The target is human DNA-directed RNA polymerase II subunit RPB7.

Target sequence: MFYHISLEHEILLHPRYFGPNLLNTVKQKLFTEVEGTCTGKYGFVIAVTTIDNIGAGVIQPGRGFVLYPVKYKAIVFRPFKGEVVDAVVTQVNKVGLFTEIGPMSCFISRHSIPSEMEFDPNSNPPCYKTMDEDIVIQQDDEIRLKIVGTRVDKNDIFAIGSLMDDYLGLVS

Starting minibinder sequence: RRVTIWDAAKRYMDVGIKHGIDGDLVVDVANFLRDAHVRDGTLTLEDLRRALSRSDDELLEFYRSR

Predicted complex (target, then binder):
């Protein structure tokens, strides 16, 4: 679920930052540019742990900017299909549950919610509940879900989840 | 406020990185917390809530015990 990996990133540095603070400027730009980002290949970059190498700068044509290749390590979050994870419900409607697994969005279709749970549009907030109301799932609840699929874009990953096993559902 | 395993894991990561704990150990602790809570049930929601209220020094003691 969490991984410590080696990554590369290119930092474009404006000439006004050349000088004794160059190294610190490159480090701060790296953190700002990579932390909180997602790549489809590696997942969500949570935090940079080390900067392993700042390579030789390559002067860019026309403006005097310099491109620095940076090798670093970071903690990434990359859940896979088949994993069981906890999520926070962010929205409840008739088509399903919208949730977040840390930085990753996950949708649970109504068809992946046990049929014993009925959508109640008239409650405030809206919810899914059992007939006896022993279990109620609504916004801000923590649920345990199984990832049944992921969609990977260039700059995002989102999941499709299921509650269709006995050990899944409301965590409380 | 609802506390999740994500919040506890993030707290440990932030403290570990801030204080120079080895990144491999930081990841091992994050995955341990997730497995202890989600898989094994040996870490309760109250334990997660406690992790968020602990000082940096208390969290660092956990790293050092590993």
């Amino acid at each position: 679920m969490f991984y410590h990996i080696s990554l590369e990133h290119e930092i474009l540095l404006h000439p006004r930052y050349f000088g004794p603070n160059l190294l610190n400027t490159v480090k701060q730009k790296l953190f700002t540019e990579v932390e909180g980002t997602c790549t489809g290949k590696y997942g969500f970059v949570i935090a940079v742990t080390t900067i392993d190498n700042i390579g030789a700068g390559v002067i860019q044509p026309g403006r005097g900017f310099v491109l620095y290749p940076v090798k670093y390590k970071a903690i990434v979050f990359r859940p896979f299909k088949g994993e069981v994870v906890d999520a926070v419900v962010t929205q409840v409607n008739k088509v399903g549950l919208f949730t977040e697994i840390g930085p990753m969005s996950c949708f649970i279709s109504r068809h992946s919610i046990p049929s014993e749970m009925e959508f109640d549009p008239n409650s405030n907030p809206p919810c899914y509940k059992t007939m006896d109301e022993d279990i109620v799932i609504q916004q801000d609840d923590e649920i345990r879900l199984k990832i049944v699929g992921t969609r990977v874009d260039k700059n995002d990953i989102f999941a499709i989840g299921s509650l269709m096993d006995d050990y899944l559902g409301l965590v409380s | 406020r609802r506390v999740t395993i994500w919040d506890a894991a993030k707290r440990y990561m932030d403290v570990g990185i801030k204080h120079g704990i080895d990144g491999d150990l930081v990841v091992d602790v994050a995955n341990f917390l997730r497995d202890a809570h989600v898989r094994d049930g040996t870490l309760t929601l109250e334990d997660l809530r406690r992790a968020l209220s602990r000082s940096d020094d208390e969290l660092l003691e956990f790293y050092r015990s590993r």

All structures and binding effects here are model predictions, and experiments might show otherwise.

## Design 1

Problem: The binder's Arg2 grazes target Asp140, Glu142, Val171 and Ser172, and its Gly23 grazes target His4 and Thr49. What follows from asparagine in place of Arg2 and histidine in place of Gly23?

Solution: Predicted binding is greatly reduced, so the start remains the running best. His23 presses against target His4 and Thr49, perhaps crowding its neighbours: binder Asp24 and Ile17 lose contacts there.

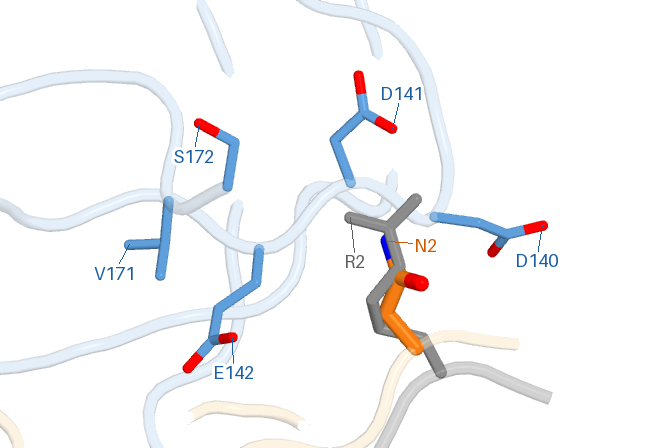
Asparagine (orange) in place of Arg2 (gray), with target Asp140, Glu142 and Ser172 (blue). Only one of the repeated predictions is pictured each time, with dashes for its possible hydrogen bonds; the text follows the consensus of the predictions, so the two can differ.

## Design 2

Problem: Binder Ala9 rests on target Phe2, and binder His37 hydrogen-bonds to target Asp86. How does leucine in place of Ala9, with serine in place of His37, fare?

Solution: Predicted binding is essentially unchanged, and neither mutation is kept. Leu9 still meets Phe2, while Ser37 gives up the bond and only brushes target Arg144. The effects may be small or may cancel.

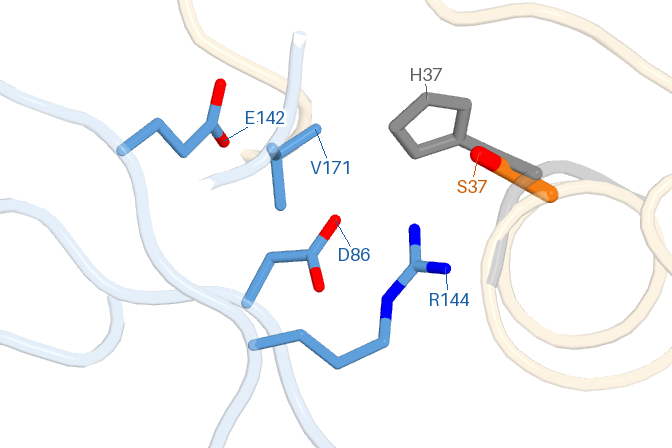
Serine in place of His37, with target Asp86 and Arg144.

## Design 3

Problem: Consider asparagine in place of Thr4, phenylalanine in place of Ile17 and histidine in place of Val38. The originals touch target Glu142, Thr49, and Val84 with Arg144, respectively. What happens?

Solution: A large predicted loss rules these out. Asn4 adds target Val88, Phe17 shifts to target Ala47 and Ile75, and His38 trades Val84 for target Val85 and Asp86. Binder Trp6 loses target Phe2 and Ile46, suggesting disturbed hydrophobic packing.

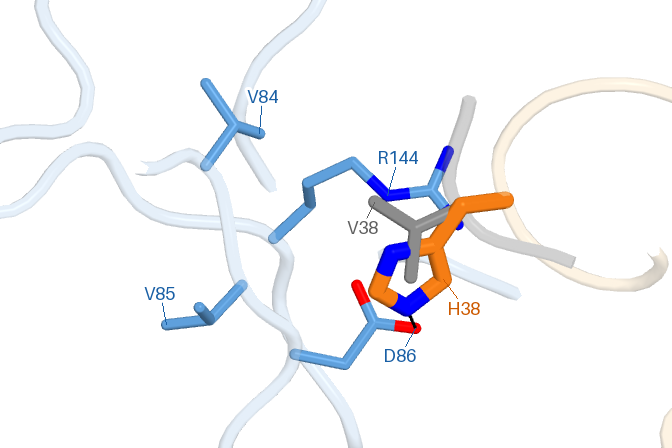
Histidine in place of Val38, with target Val84, Asp86 and Arg144.

## Design 4

Problem: In the binder's second helix, Gly23 skims target His4 and Thr49, while Val27 lies against target Phe2, Tyr3, His4 and Ile75. What about histidine in place of Gly23 and asparagine in place of Val27?

Solution: This is expected to be a weaker binder and is dropped. Asn27 adds hydrogen bonds to the target backbone, which may not repay burying an amide. His23 again meets His4 and Thr49, and binder Asp24 again loses its backbone bond to His4.

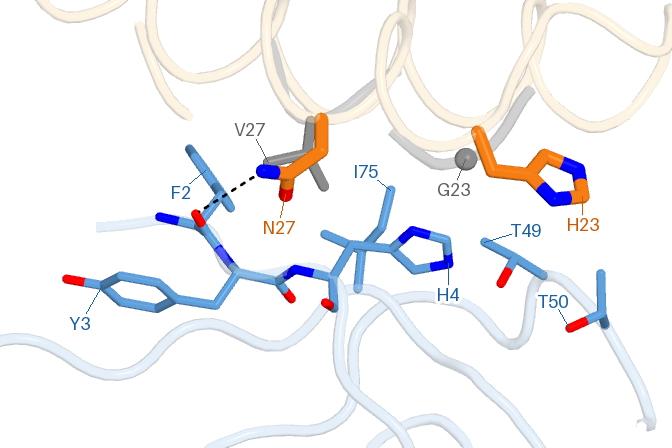
Asparagine in place of Val27 and histidine in place of Gly23, with target Phe2, His4 and Thr49.

## Design 5

Problem: Binder Asp24 hydrogen-bonds to target His4, and binder Val38 sits against target Val84 and Arg144. What do leucine in place of Asp24 and asparagine in place of Val38 do?

Solution: Predicted affinity is much lower, so the running best stands. Leu24 touches His4 without bonding, and Asn38 leaves Val84, bonding to target Asp86 and Arg144. Either the lost His4 bonds or the lost nonpolar contact could be responsible.

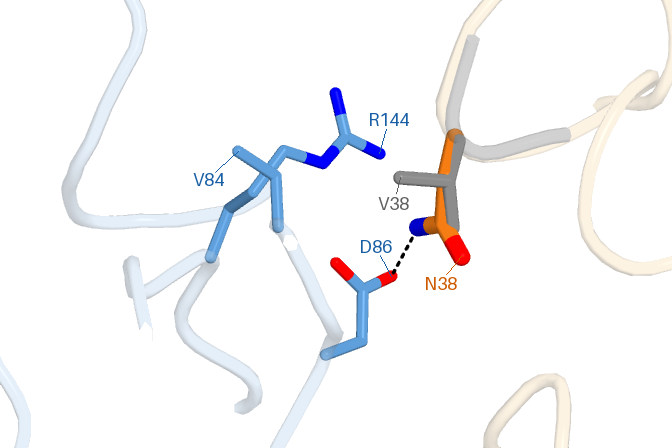
Asparagine in place of Val38, with target Val84, Asp86 and Arg144.

## Design 6

Problem: Binder Val3 hardly reaches target Glu142, whereas binder Trp6 nestles among target Phe2, Ile46, Phe77, Gly102 and Pro103. What comes of tyrosine in place of each?

Solution: Predicted affinity stays about level, and neither is retained. Tyr3 remains peripheral and Tyr6 keeps tryptophan's partners, so this hollow seems to accept another aromatic ring.

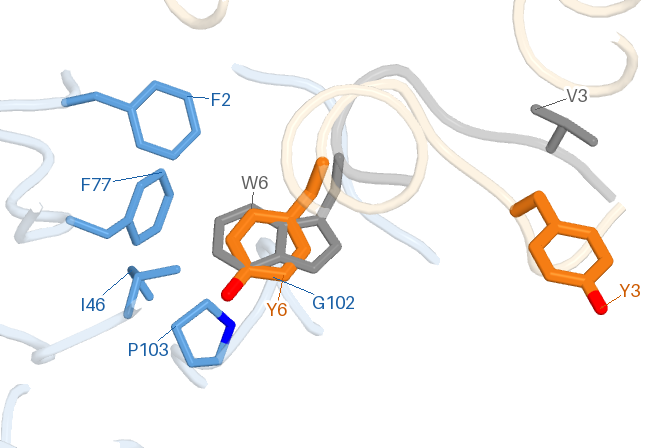
Tyrosine in place of Trp6 and Val3, with target Phe2, Ile46 and Phe77.

## Design 7

Problem: Binder Gly23 lies just within reach of target His4 and Thr49, and binder Val26 contacts target Ile75. How do asparagine in place of Gly23 and tyrosine in place of Val26 fare?

Solution: Predicted binding is sharply reduced, and both are discarded. The binder cannot be placed reliably, so no contacts explain the result, though the larger side chains may lack room.

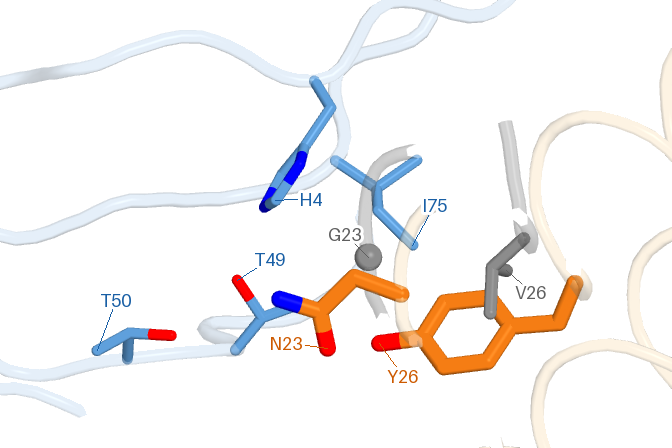
Asparagine in place of Gly23 and tyrosine in place of Val26, with target His4, Thr49 and Ile75.

## Design 8

Problem: Binder Ala9 touches target Phe2, while binder Arg34 leans on target Met1 and hydrogen-bonds to the backbone of target Val84. What about leucine in place of Ala9 and glutamine in place of Arg34?

Solution: Predicted binding is improved, making this the running best. Leu9 keeps Phe2, and Gln34 keeps Met1 without the Val84 bond. Leucine may cover the ring better, but it brought no net gain in Design 2, so the contacts leave the cause open.

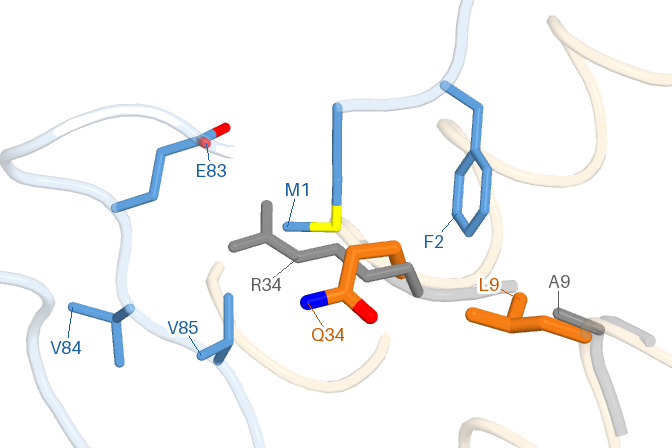
Glutamine in place of Arg34 and leucine in place of Ala9, with target Met1, Phe2 and Val84.

## Design 9

Problem: The backbone of binder Ile5 hydrogen-bonds to target Glu142, and binder His37 bonds to target Asp86. What follows from leucine in place of Ile5 and serine in place of His37?

Solution: There is no clear predicted change, so the running best stays. Leu5 keeps its bond and reaches Asp86, while Ser37 bonds through its backbone to target Arg144 instead, possibly an even trade.

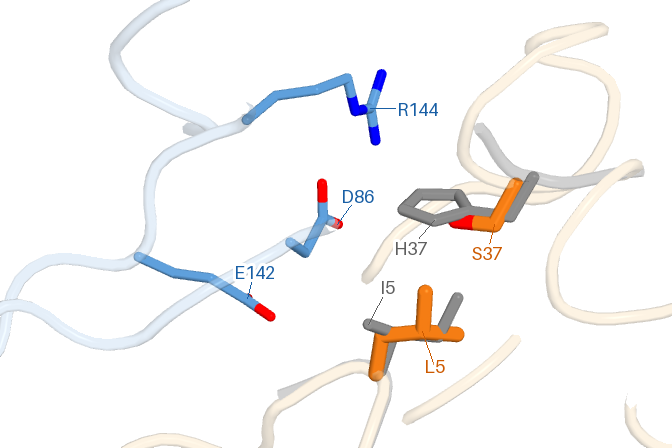
Leucine in place of Ile5 and serine in place of His37, with target Asp86, Glu142 and Arg144.

## Design 10

Problem: Binder Met13 covers target Phe2, Ile46 and Ile75, and binder Leu45 brushes target Glu142, Val171 and Ser172. What do glutamine in place of Met13 and alanine in place of Leu45 do?

Solution: Predicted binding is about the same, and neither is adopted. Gln13 retains only Ile75, and Ala45 has no lasting contact. New interactions, including a salt bridge from binder Arg2 to Glu142, may compensate.

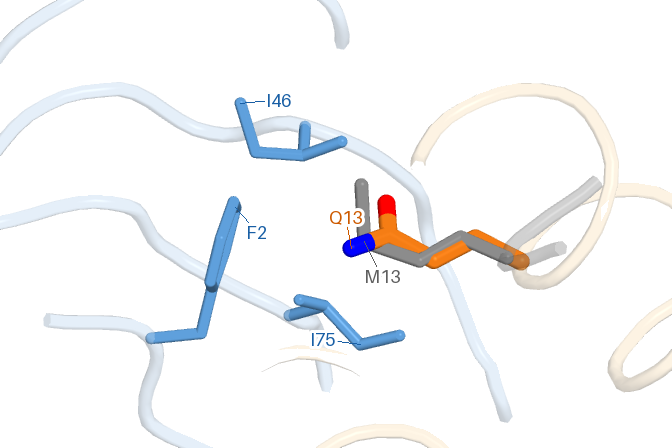
Glutamine in place of Met13, with target Phe2, Ile46 and Ile75.

## Design 11

Problem: Binder Ile5 bonds through its backbone to target Glu142, and binder Gln34 rests on target Met1. What happens with leucine in place of Ile5 and histidine in place of Gln34?

Solution: Predicted affinity is slightly higher, and both enter the running best. Leu5 adds packing against target Asp86, and His34 keeps Met1 while restoring the bond to target Val84's backbone. Either addition could help.

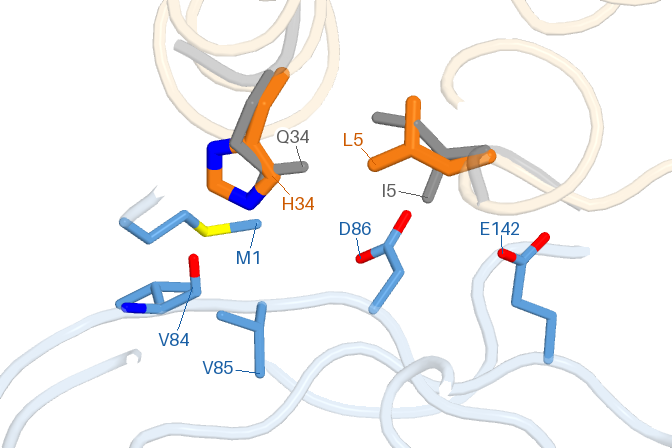
Histidine in place of Gln34 and leucine in place of Ile5, with target Met1, Val84 and Asp86.

## Design 12

Problem: Binder Asp14 and Arg39 make no persistent target contact. What about alanine in place of Asp14 and histidine in place of Arg39?

Solution: Predicted binding is effectively unchanged, so both are left behind. Ala14 stays clear of the target and His39 reaches target Val84, a contact perhaps offset by packing lost along the binder's first helix.

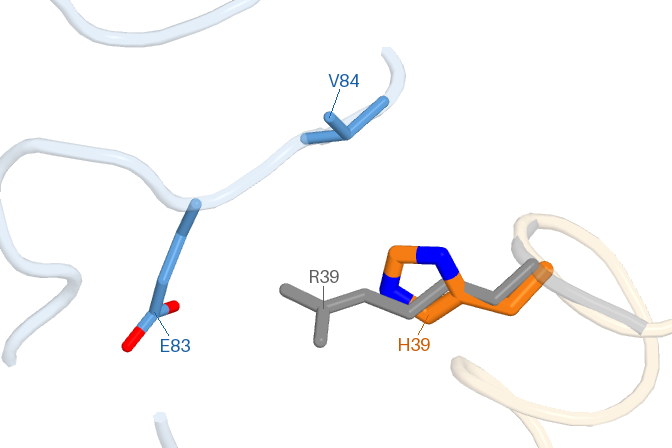
Histidine in place of Arg39, with target Glu83 and Val84.

## Design 13

Problem: Binder Lys10 lies against target Ile46, while binder Asp35 has no regular target partner. How do arginine in place of Lys10 and alanine in place of Asp35 fare?

Solution: Predicted affinity holds roughly steady, and neither is kept. Ala35 makes no lasting contact, and Arg10 rests on Ile46, probably using its hydrocarbon stem as lysine does.

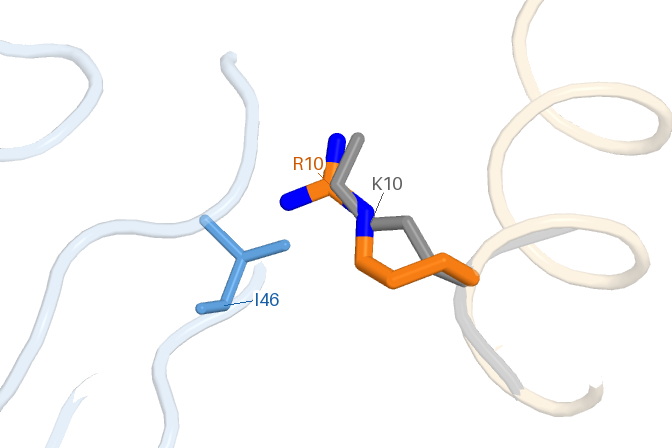
Arginine in place of Lys10, with target Ile46.

## Design 14

Problem: Take arginine in place of Lys10, alanine in place of His37 and arginine in place of Leu48. The lysine touches target Ile46, the histidine bonds to target Asp86 and Arg144, and the leucine, in the third helix, lacks a stable target contact. What results?

Solution: A slight predicted gain makes this the running best. Arg10 adds a bond to Ile46's backbone, Ala37 merely grazes Arg144, and Arg48 forms salt bridges with target Asp86 and Glu142. That charge pairing plausibly helps, tempered by the lost histidine bonds and nearby positive Arg144.

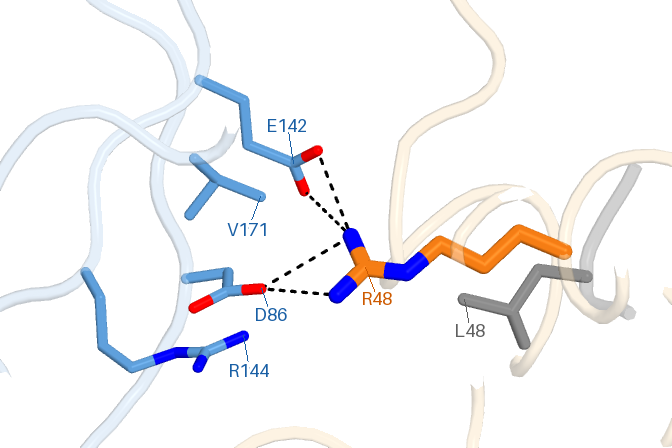
Arginine in place of Leu48, with target Asp86, Glu142 and Arg144.

## Design 15

Problem: Binder Arg2 bonds to target Val171's backbone, binder Leu5 engages target Asp86 and Glu142, and binder His34 engages target Met1 and Val84. What about asparagine in place of Arg2, tyrosine in place of Leu5 and tryptophan in place of His34?

Solution: Predicted binding is reduced, and none is carried forward. Asn2 disengages, Tyr5 bonds to Asp86's backbone, and Trp34 spreads over target Met1, Phe2, Phe77 and Val85. These additions apparently cannot replace the lost bonds to Val171, Glu142 and Val84.

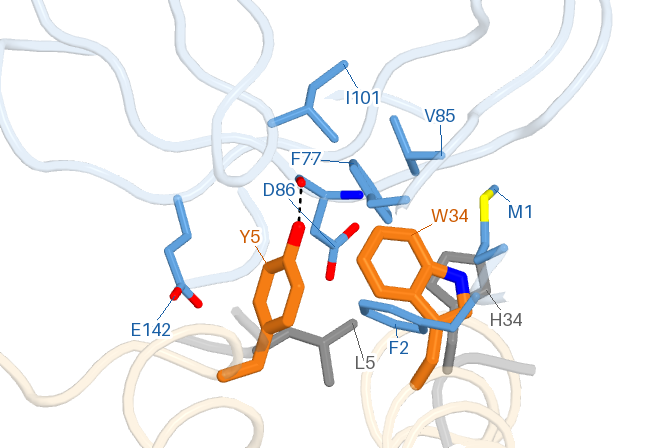
Tryptophan in place of His34 and tyrosine in place of Leu5, with target Met1, Phe77 and Asp86.

## Design 16

Problem: In the binder, Val3 skims target Glu142, Leu43 has no settled target contact, and Leu45 touches target Ser172. What follows from alanine in place of Val3 and Leu45, with phenylalanine in place of Leu43?

Solution: Predicted binding scarcely moves, and the running best stands. Ala3 still skims Glu142, Phe43 finds no partner and Ala45 loosens from Ser172, suggesting these edge positions contribute little.

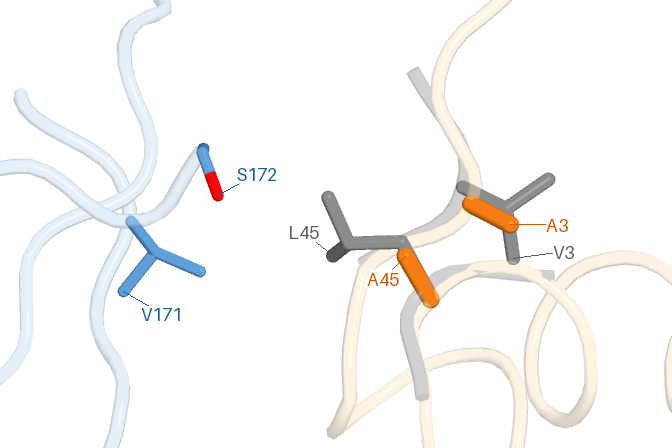
Alanine in place of Leu45 and Val3, with target Val171 and Ser172.

## Design 17

Problem: Binder Leu5 contacts target Asp86 and Glu142, binder Val27 spans target Phe2, Tyr3, His4 and Ile75, and binder Asn31 bonds to the target backbone at Met1 and Phe2. What do asparagine in place of Leu5 and leucine in place of both Val27 and Asn31 do?

Solution: The result is expected to be a far weaker binder and is set aside. Asn5 keeps the old contacts, but Leu27 loses Ile75 and Leu31 only rests on Phe2. Leucine's side chain cannot hydrogen-bond, so unpaired target backbone is one likely cost.

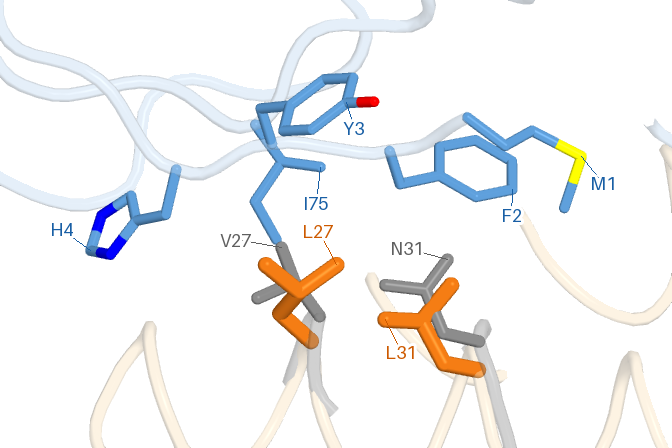
Leucine in place of Val27 and Asn31, with target Met1, Phe2 and Ile75.

## What the target wants

Design 14 is the overall best, with predicted binding greatly improved over the start. It carries the new residues Leu5, Leu9, Arg10, His34, Ala37 and Arg48.

Final sequence: RRVTLWDALRRYMDVGIKHGIDGDLVVDVANFLHDAAVRDGTLTLEDRRRALSRSDDELLEFYRSR

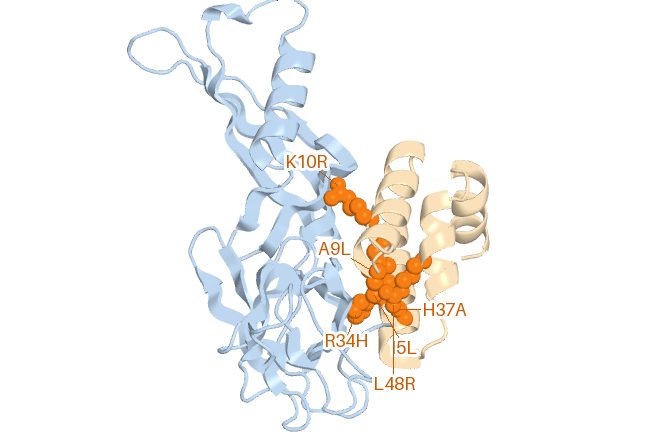
The final complex, with the target pale blue, the binder pale orange and mutated side chains as orange spheres.

The predictions favor nonpolar cover over target Phe2, Ile46, Ile75 and Phe77, supplied by an aromatic ring at binder position 6, leucine at 9 and compact valines at 26 and 27. Around this core they favor hydrogen bonds from binder Asp24 to target His4, and from binder Arg10, Asn31 and His34 to the target backbone. Binder Leu5 and Val38 add packing, while binder Arg48 complements acidic target Asp86 and Glu142.

Because mutations came in groups, individual effects remain inferences. Predicted losses argue against enlarging binder Gly23, putting polar side chains at 27 or 38, or replacing the hydrogen-bonding residues at 24 and 31 with leucine. Both designs with asparagine in place of Arg2 also show lower predicted affinity.